Design review: a nanobody against the Pam3 baseplate plug protein gp18

The target is a gp18 domain-containing protein, the baseplate plug of the cyanophage Pam3, a virus that infects cyanobacteria. The sequence used here may be one domain of it.

Target sequence: MNLQEIPLTPNNQHFSITLAGQLLNMRIIWRDAAGWVMDLMNSADEVLISGAPLVPGVDLLAQYKHLGIKGALVVAVENTAEQYPSKTNLGLASHLYFIPESP

The surface under study is largely nonpolar. Its strands present Ala72, Val74, Val75, Ala76, Val77, His95, Tyr97 and Ile99. Around them lie loop residues, including the chain start at Met1, Asn2 and Leu3, then Glu5, Gly57, Glu78, Gly91 and Ser102. The binder is a nanobody of 120 residues, numbered sequentially along the chain.

Starting binder sequence: QVQLQESGGGLVQPGGSLRLSCAASGLTISRSLGSWYRQAPGKERELVATTLALAGYIQYADSVKGRFTISRDNAKNTVSLQMNSLKPEDTAVYYCNLEYFERPGTDGYWGQGTQVTVSS

Backbone model:
């Protein structure tokens, strides 16, 4: 497996990313009540996943395996002081990883 | 220099148990994706179990779910595979793999493999 970090910053952001050979667009937005939230779109910006919170302990793609993205999308937080991505730690002490399925 | 040392393989009867261990030196397993693979003669290497502790992520191959448990000990810098209810089809060379979070160009590190044989 070739683990891939998706580099983030503690800002609202929208960028292109290739996951398991599939070109996608990703949007990360801070929402006060929900924290950091991910939308995932195909290359034509058609929405595939809307409003997925960035939380550790789950595969963010678990309910979306029908989309054919071959892998898991997971959140890690480095330090014990914060249990989830905060407004200020995204991309610094908190990270987004793609774990491709084994070939 | 990174080294992975696997141990715990051997010969066991069907229904028996083994515990494989992968001790790492030269890297810290807490920031790695830790995996066990196996390869039986004449077959392709297949993923058995994987864990990323920072993310609370664990995955098992369907053929081993409920029988195998992957774990890690960060203080001992080891990744382990508890194998229970072993079957002849579990016979293979088992390999430890650690993939660091660096991107790109990092393929991870492999152990030399440990033989597991399940036979009457």

Every structure and every binding effect described here is computed, not measured. Each trial is compared with the reference, meaning the best design so far, which at first is the starting binder.

Trial 1. Two replacements are made together: serine 35 to alanine in CDR1 and tyrosine 57 to glutamate in CDR2. The reference has no reliably modelled placement on the target, so no contacts can be assigned to either old residue. Predicted binding is reduced, and the reference stands. The new pose is no more certain, so the contacts do not explain the result, and the two changes cannot be told apart.

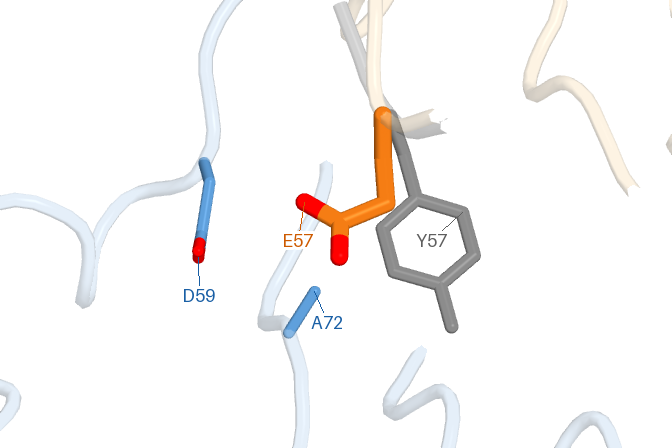
Tyrosine 57 to glutamate near target residues Asp59 and Ala72, with the old binder laid onto the new pose; the old side chain is gray, the new one orange and the target's residues blue. Throughout, dashed lines are the polar contacts of just the one model drawn; the text counts only contacts that most of the models share.

Trial 2. Arginine 31 to lysine, in CDR1, exchanges one positively charged side chain for another. What the arginine touches is still unknown, because the reference pose remains unreliable. Predicted binding is unchanged, and the reference is kept. The pose is no clearer afterwards; the preserved charge may be why so little happens.

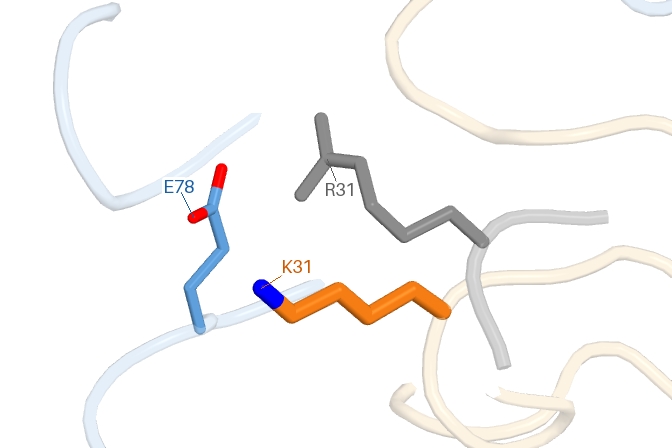
Arginine 31 to lysine, shown with target residue Glu78.

Trial 3. Three replacements arrive at once: threonine 50 to valine and alanine 55 to tyrosine in CDR2, and arginine 103 to lysine in CDR3. None of the old residues has a contact that can be trusted. The triple variant is expected to be a weaker binder, so it is set aside. Its placement is also uncertain, and nothing here shows which of the three changes matters.

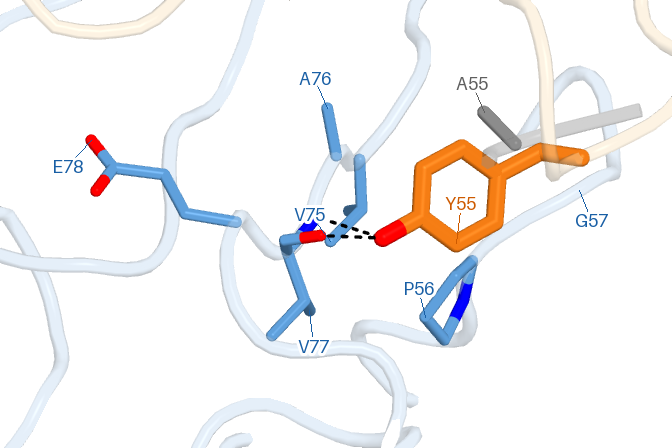
Alanine 55 to tyrosine near target residues Pro56, Gly57, Val75, Ala76, Val77 and Glu78, with the old binder laid onto the new pose.

Trial 4. Phenylalanine 101 to proline, in CDR3, trades a large aromatic side chain for a compact one. The old residue's contacts cannot be assigned. The change is predicted to boost binding by a large margin, and proline 101 joins the reference. The model now settles on a usable pose, in which the binder's Pro101 rests against target residues Leu3 and Tyr97. A smaller nonpolar side chain probably fits this spot better than the bulky ring.

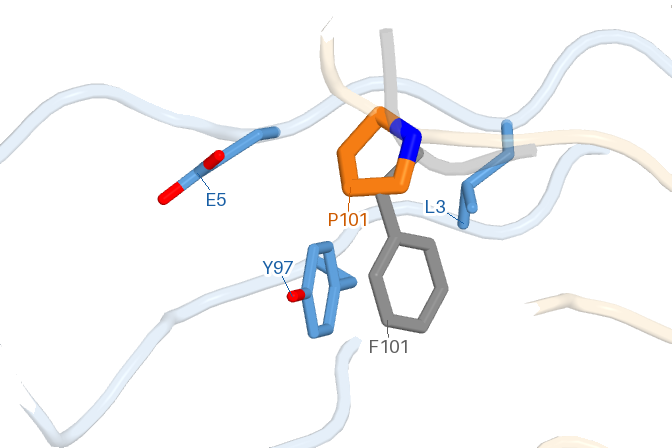
Phenylalanine 101 to proline beside target residues Leu3, Glu5 and Tyr97.

Trial 5. Alanine 55 to tyrosine in CDR2 is paired with tyrosine 100 to arginine in CDR3. In the reference, Ala55 shares a backbone-to-backbone hydrogen bond with the target's Gly57 and lies against Val74 and Ala76, while the binder's Tyr100 only grazes Leu3. Predicted binding is greatly reduced, and neither change is kept. The reliable pose is lost, so no new contacts can be read. Tyrosine may be too large for the place alanine occupies, but this pair alone cannot assign the blame.

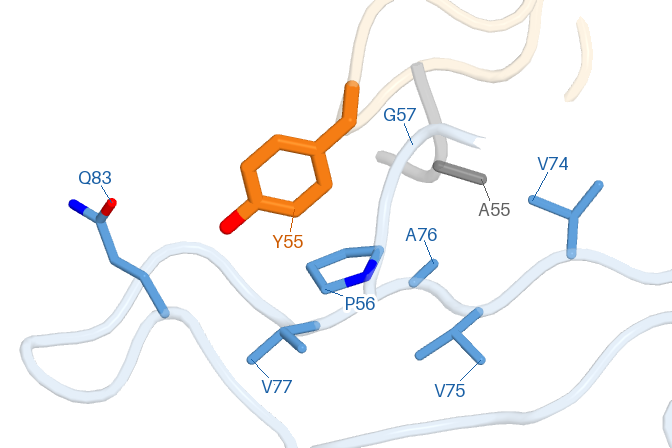
Alanine 55 to tyrosine near target residues Pro56, Gly57, Val74, Val75, Ala76, Val77 and Gln83.

Trial 6. Leucine 54 to isoleucine, in CDR2, rearranges a nonpolar side chain without changing its size. The leucine makes only glancing contact with the target's Val75, Ala76 and Val77. Predicted binding is unchanged, and leucine stays in the reference. Isoleucine sits more closely against Ala76 and Glu78, but the neighboring Ala55 loses its backbone hydrogen bond with Gly57. The gain and the loss may offset each other.

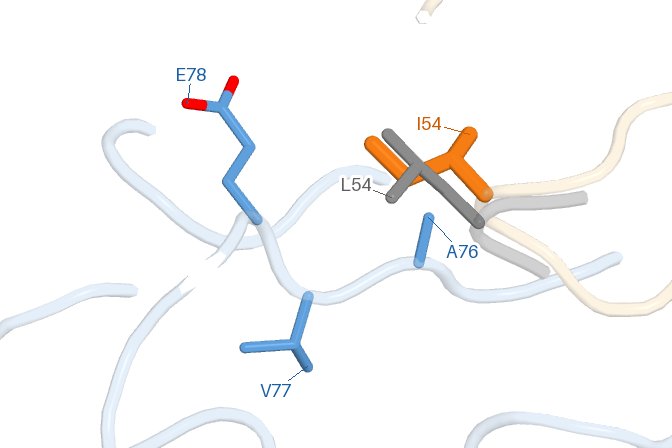
Leucine 54 to isoleucine beside target residues Ala76, Val77 and Glu78.

Trial 7. Alanine 55 to tyrosine is now tried alone. The old residue still has its backbone hydrogen bond with the target's Gly57 and its contacts with Val74 and Ala76. The variant is expected to be a much weaker binder, and alanine remains. With no reliable pose left, new contacts cannot be described. This single change is enough to produce a large predicted loss, which suggests that the bulk of tyrosine is poorly tolerated here.

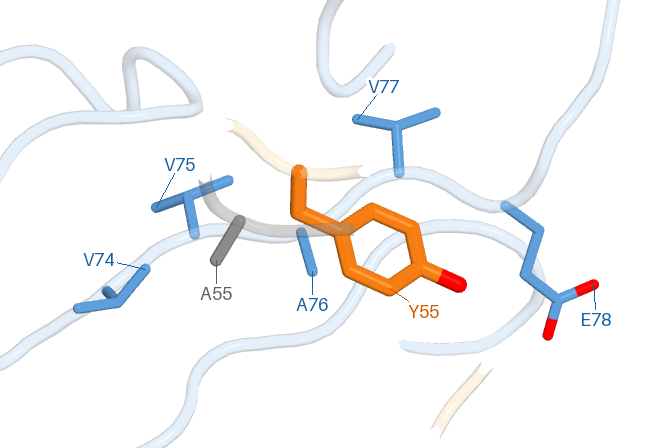
Alanine 55 to tyrosine near target residues Val74, Val75, Ala76, Val77 and Glu78.

Trial 8. Tyrosine 57 to phenylalanine in CDR2 is combined with glutamate 99 to leucine and tyrosine 100 to glycine in CDR3. The binder's Tyr57 lies against the target's Ala72, Val74 and Ile99. Its Glu99 touches Met1 and uses its side chain to hydrogen-bond with the backbone of Met1, Asn2 and Leu3, and its Tyr100 brushes Leu3. The combination is predicted to diminish binding severely, and the reference is unaltered. The pose becomes unreliable. Leucine cannot replace glutamate's side-chain hydrogen bonds, a plausible part of the loss, though the three effects remain entangled.

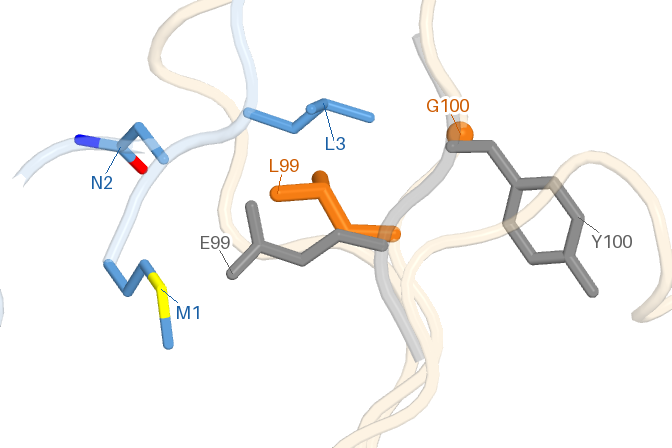
Glutamate 99 to leucine and tyrosine 100 to glycine near target residues Met1, Asn2 and Leu3.

Trial 9. Glycine 34 to methionine in CDR1 accompanies glycine 108 to glutamate in CDR3. Neither glycine has a lasting contact with the target. Predicted binding is improved, and both replacements enter the reference. Met34 still makes no lasting contact, and Glu108 only skims the target's Met1. Elsewhere, the binder's Leu54 now rests against Glu78 and its Thr106 against Leu3. These modest shifts do not clearly explain the gain, nor do they separate the two changes.

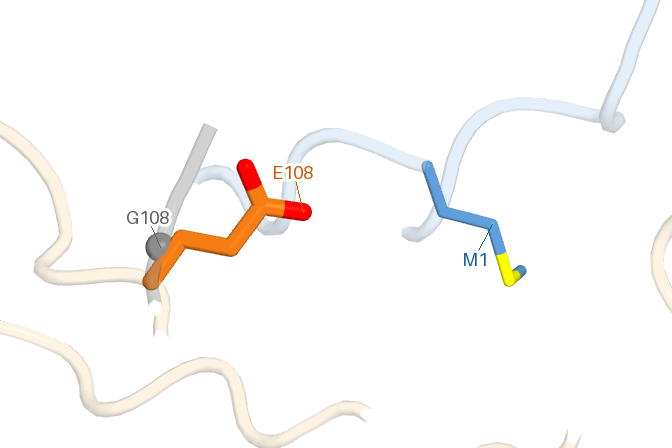
Glycine 108 to glutamate near target residue Met1.

Trial 10. Three replacements are made together: leucine 54 to isoleucine in CDR2, and proline 101 to alanine and threonine 106 to tyrosine in CDR3. In the reference, Leu54 contacts the target's Ala76 and Glu78, Pro101 contacts Leu3 and Tyr97, and Thr106 contacts Leu3. The trio is expected to be a stronger binder, and all three become part of the reference. Ile54 adds contact with Val77, Ala101 adds contact with Glu5, and Tyr106 both touches and hydrogen-bonds with Asn2. The wider set of contacts may account for the gain, but no single replacement can claim it.

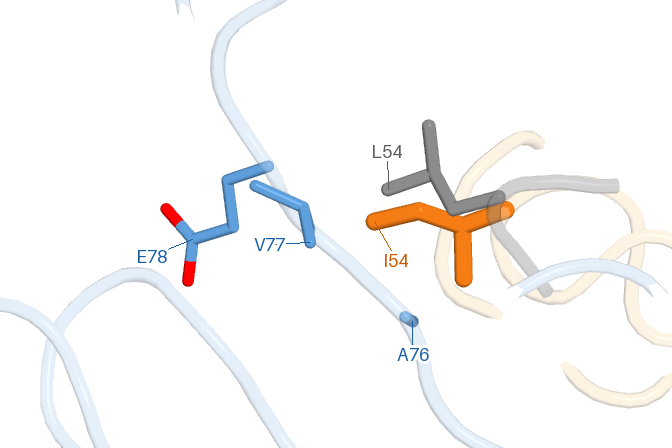
Leucine 54 to isoleucine beside target residues Ala76, Val77 and Glu78.

Trial 11. Isoleucine 54 to asparagine puts a polar side chain where the old one lies against the target's Ala76, Val77 and Glu78. Predicted binding is reduced, and isoleucine stays. Asn54 keeps only slight contact with the same three residues. Further away, the binder loses Tyr37's hydrogen bond to the backbone of Met1, Ala55's contact with Val74, and Arg103's hydrogen bond to the backbone of Gly91; Glu99 gains contact with Met1 and a hydrogen bond to its backbone. A polar amide is probably a poor partner for alanine and valine.

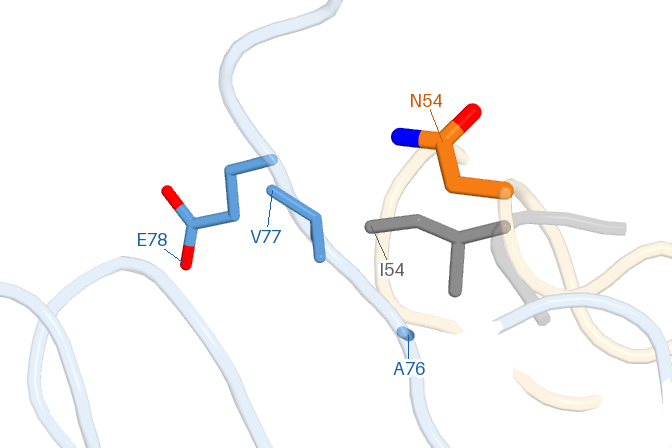
Isoleucine 54 to asparagine beside target residues Ala76, Val77 and Glu78.

Trial 12. Leucine 52 to methionine, in CDR2, keeps a nonpolar side chain but makes it longer and more flexible. The leucine lies against the target's Tyr97 and Ile99. Predicted binding is unchanged, so the reference carries on with leucine. Met52 contacts Leu3 and Tyr97 instead. The binder's Arg31 now reaches His95 and hydrogen-bonds with Tyr97, and Glu99 touches Met1, while Arg103 gives up its salt bridge with Glu5. Similar nonpolar character probably makes the two side chains interchangeable.

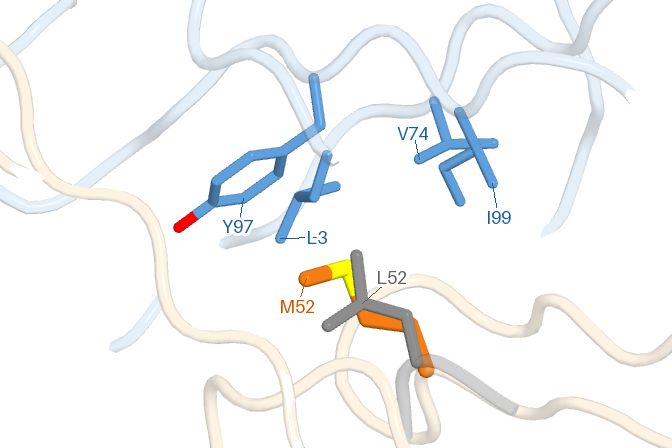
Leucine 52 to methionine near target residues Leu3, Val74, Tyr97 and Ile99.

Trial 13. Arginine 31 to glutamine removes a positive charge from CDR1. That arginine forms a salt bridge with the target's Glu78. Predicted binding is unchanged, and arginine is retained. Gln31 still touches Glu78 and hydrogen-bonds with it, while the binder's Glu99 gains contact with Met1 and a hydrogen bond to its backbone. The hydrogen bond may make up for the missing salt bridge.

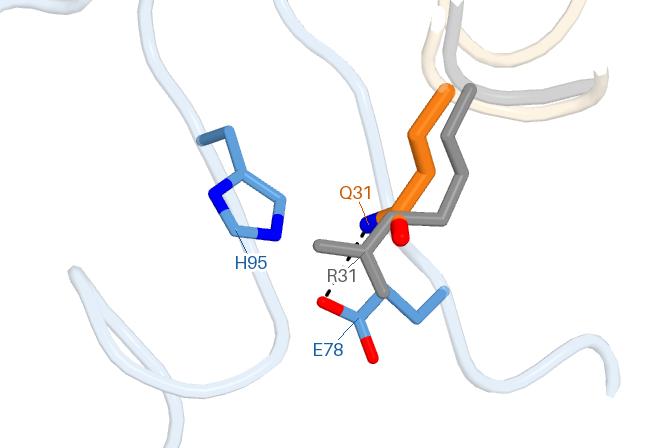
Arginine 31 to glutamine near target residues Glu78 and His95.

Trial 14. Alanine 55 to tyrosine in CDR2 is joined by proline 104 to glycine in CDR3. Ala55 holds its backbone hydrogen bond with the target's Gly57 and touches Val74; Pro104 has no lasting contact. Predicted binding falls sharply, and neither change is adopted. Tyr55 lies against Ala76 and Val77, and the binder's Ile54 loses its contacts with Ala76, Val77 and Glu78. Gly104 still makes no lasting contact. New contacts appear from Arg31 to Tyr97, Glu99 to Met1 and Ala101 to Gln4. The large tyrosine may be displacing Ile54, although the effect of glycine 104 is not isolated.

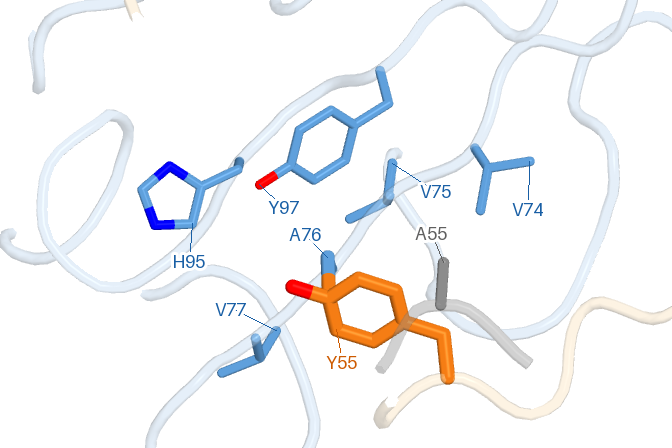
Alanine 55 to tyrosine near target residues Val74, Val75, Ala76, Val77, His95 and Tyr97.

Trial 15. Serine 35 to tyrosine, in CDR1, enlarges a side chain that makes only slight contact with the target's Met1. The variant is expected to be a far weaker binder, and serine stays. Tyr35 itself touches Met1 no more than serine did. Around it, the binder's Leu33 and Leu47 lose contact with Met1, and Tyr37 loses its hydrogen bond to that residue's backbone. The added bulk probably disturbs the way Met1 is held.

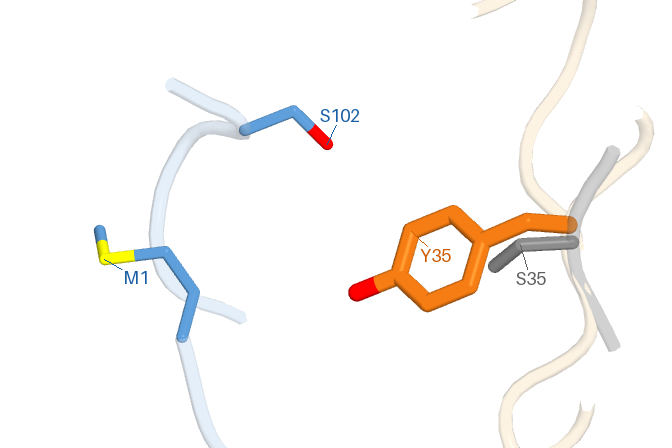
Serine 35 to tyrosine near target residues Met1 and Ser102.

Trial 16. Alanine 55 to aspartate brings a negative charge to a position that has a backbone hydrogen bond with the target's Gly57 and contact with Val74. It is predicted to diminish binding strongly, and alanine is kept. Asp55 touches Ala76 but loses both earlier interactions, while the binder's Leu52 gains contact with Val74 and Glu99 with Met1. A charged side chain is likely ill suited to these nonpolar neighbors.

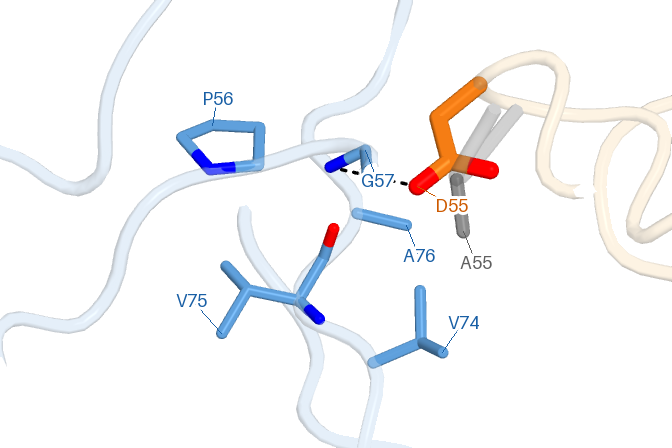
Alanine 55 to aspartate near target residues Pro56, Gly57, Val74, Val75 and Ala76.

Trial 17. Leucine 33 to glycine in CDR1 is made with alanine 101 to leucine in CDR3. The binder's Leu33 lies against the target's Met1, Leu3 and Ile99, and its Ala101 against Leu3, Glu5 and Tyr97. Predicted binding is greatly reduced, and the reference holds. No dependable pose remains. Glycine has no side chain to cover the nonpolar residues that Leu33 touches, which may contribute, but the share due to leucine 101 is unknown.

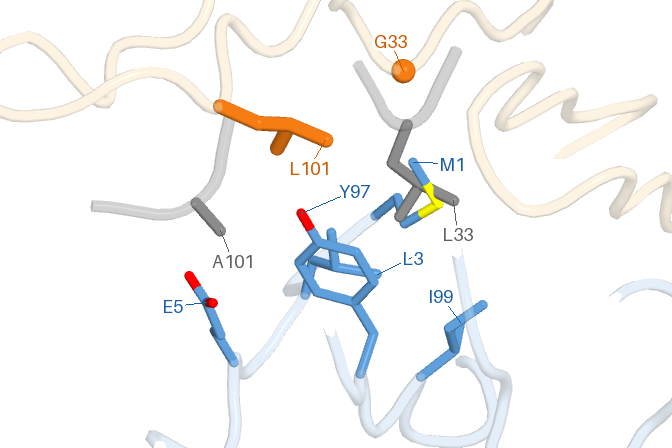
Leucine 33 to glycine and alanine 101 to leucine near target residues Met1, Leu3, Glu5, Tyr97 and Ile99.

Trial 18. Glutamate 108 to phenylalanine, in CDR3, exchanges a negative charge for an aromatic ring. The glutamate has no lasting contact with the target in the current reference. The variant is expected to be a much weaker binder, and glutamate remains. Phe108 merely grazes Met1, so the contacts do not explain so large a loss.

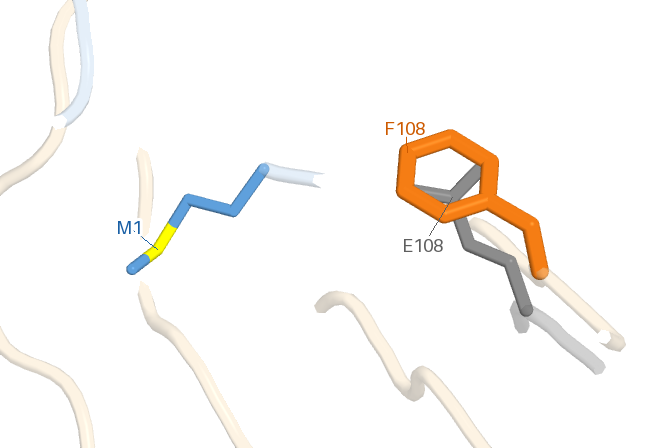
Glutamate 108 to phenylalanine near target residue Met1.

The best design overall is the one formed in trial 10. It differs from the start by methionine 34, isoleucine 54, alanine 101, tyrosine 106 and glutamate 108. Its predicted binding is far better than that of the starting binder, and its modelled interface carries moderate confidence.

Final binder sequence: QVQLQESGGGLVQPGGSLRLSCAASGLTISRSLMSWYRQAPGKERELVATTLAIAGYIQYADSVKGRFTISRDNAKNTVSLQMNSLKPEDTAVYYCNLEYAERPGYDEYWGQGTQVTVSS

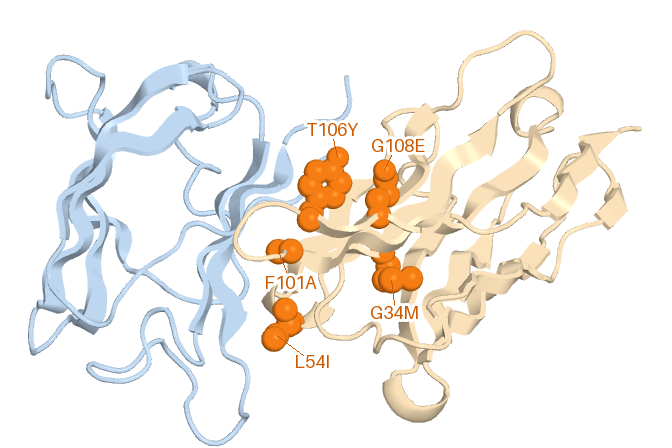
The whole final complex, with the target in pale blue, the binder in pale orange and the side chains that differ from the start as orange spheres.

What this target wants from a binder, as far as the predictions go, is a mostly nonpolar CDR2 against its strands. Position 54 favors a branched nonpolar side chain: leucine and isoleucine score alike when exchanged alone, while asparagine is worse. Position 52 accepts leucine or methionine beside Tyr97. Position 55 favors a small residue; tyrosine alone and aspartate alone both bring large predicted losses. Tyrosine 57 covers Ala72, Val74 and Ile99, but its replacements were tested only alongside others, so its own weight is unsettled.

The chain start of the target needs a close but uncrowded fit. Leucine 33 and leucine 47 supply nonpolar contact with Met1, and tyrosine 37 hydrogen-bonds to its backbone. Position 35 should stay small, since tyrosine there is strongly disfavored. In CDR3, position 101 favors a compact nonpolar side chain over phenylalanine; alanine serves in the best design, and leucine is doubtful because it was tried only with glycine 33. Glutamate 99 and tyrosine 106 offer polar contacts to the Met1 to Leu3 stretch, though neither has been isolated.

At the charged edges, arginine 103 pairs with Glu5 and also hydrogen-bonds to His95 and the backbone of Gly91, so keeping it is reasonable, if not proven. Position 31 is forgiving: lysine and glutamine both leave predicted binding unchanged. Glutamate 108 is worth keeping over phenylalanine, for reasons the contacts do not reveal. Above all, the predictions favor avoiding bulk at 35 and 55, and polar or charged side chains where CDR2 meets alanine and valine.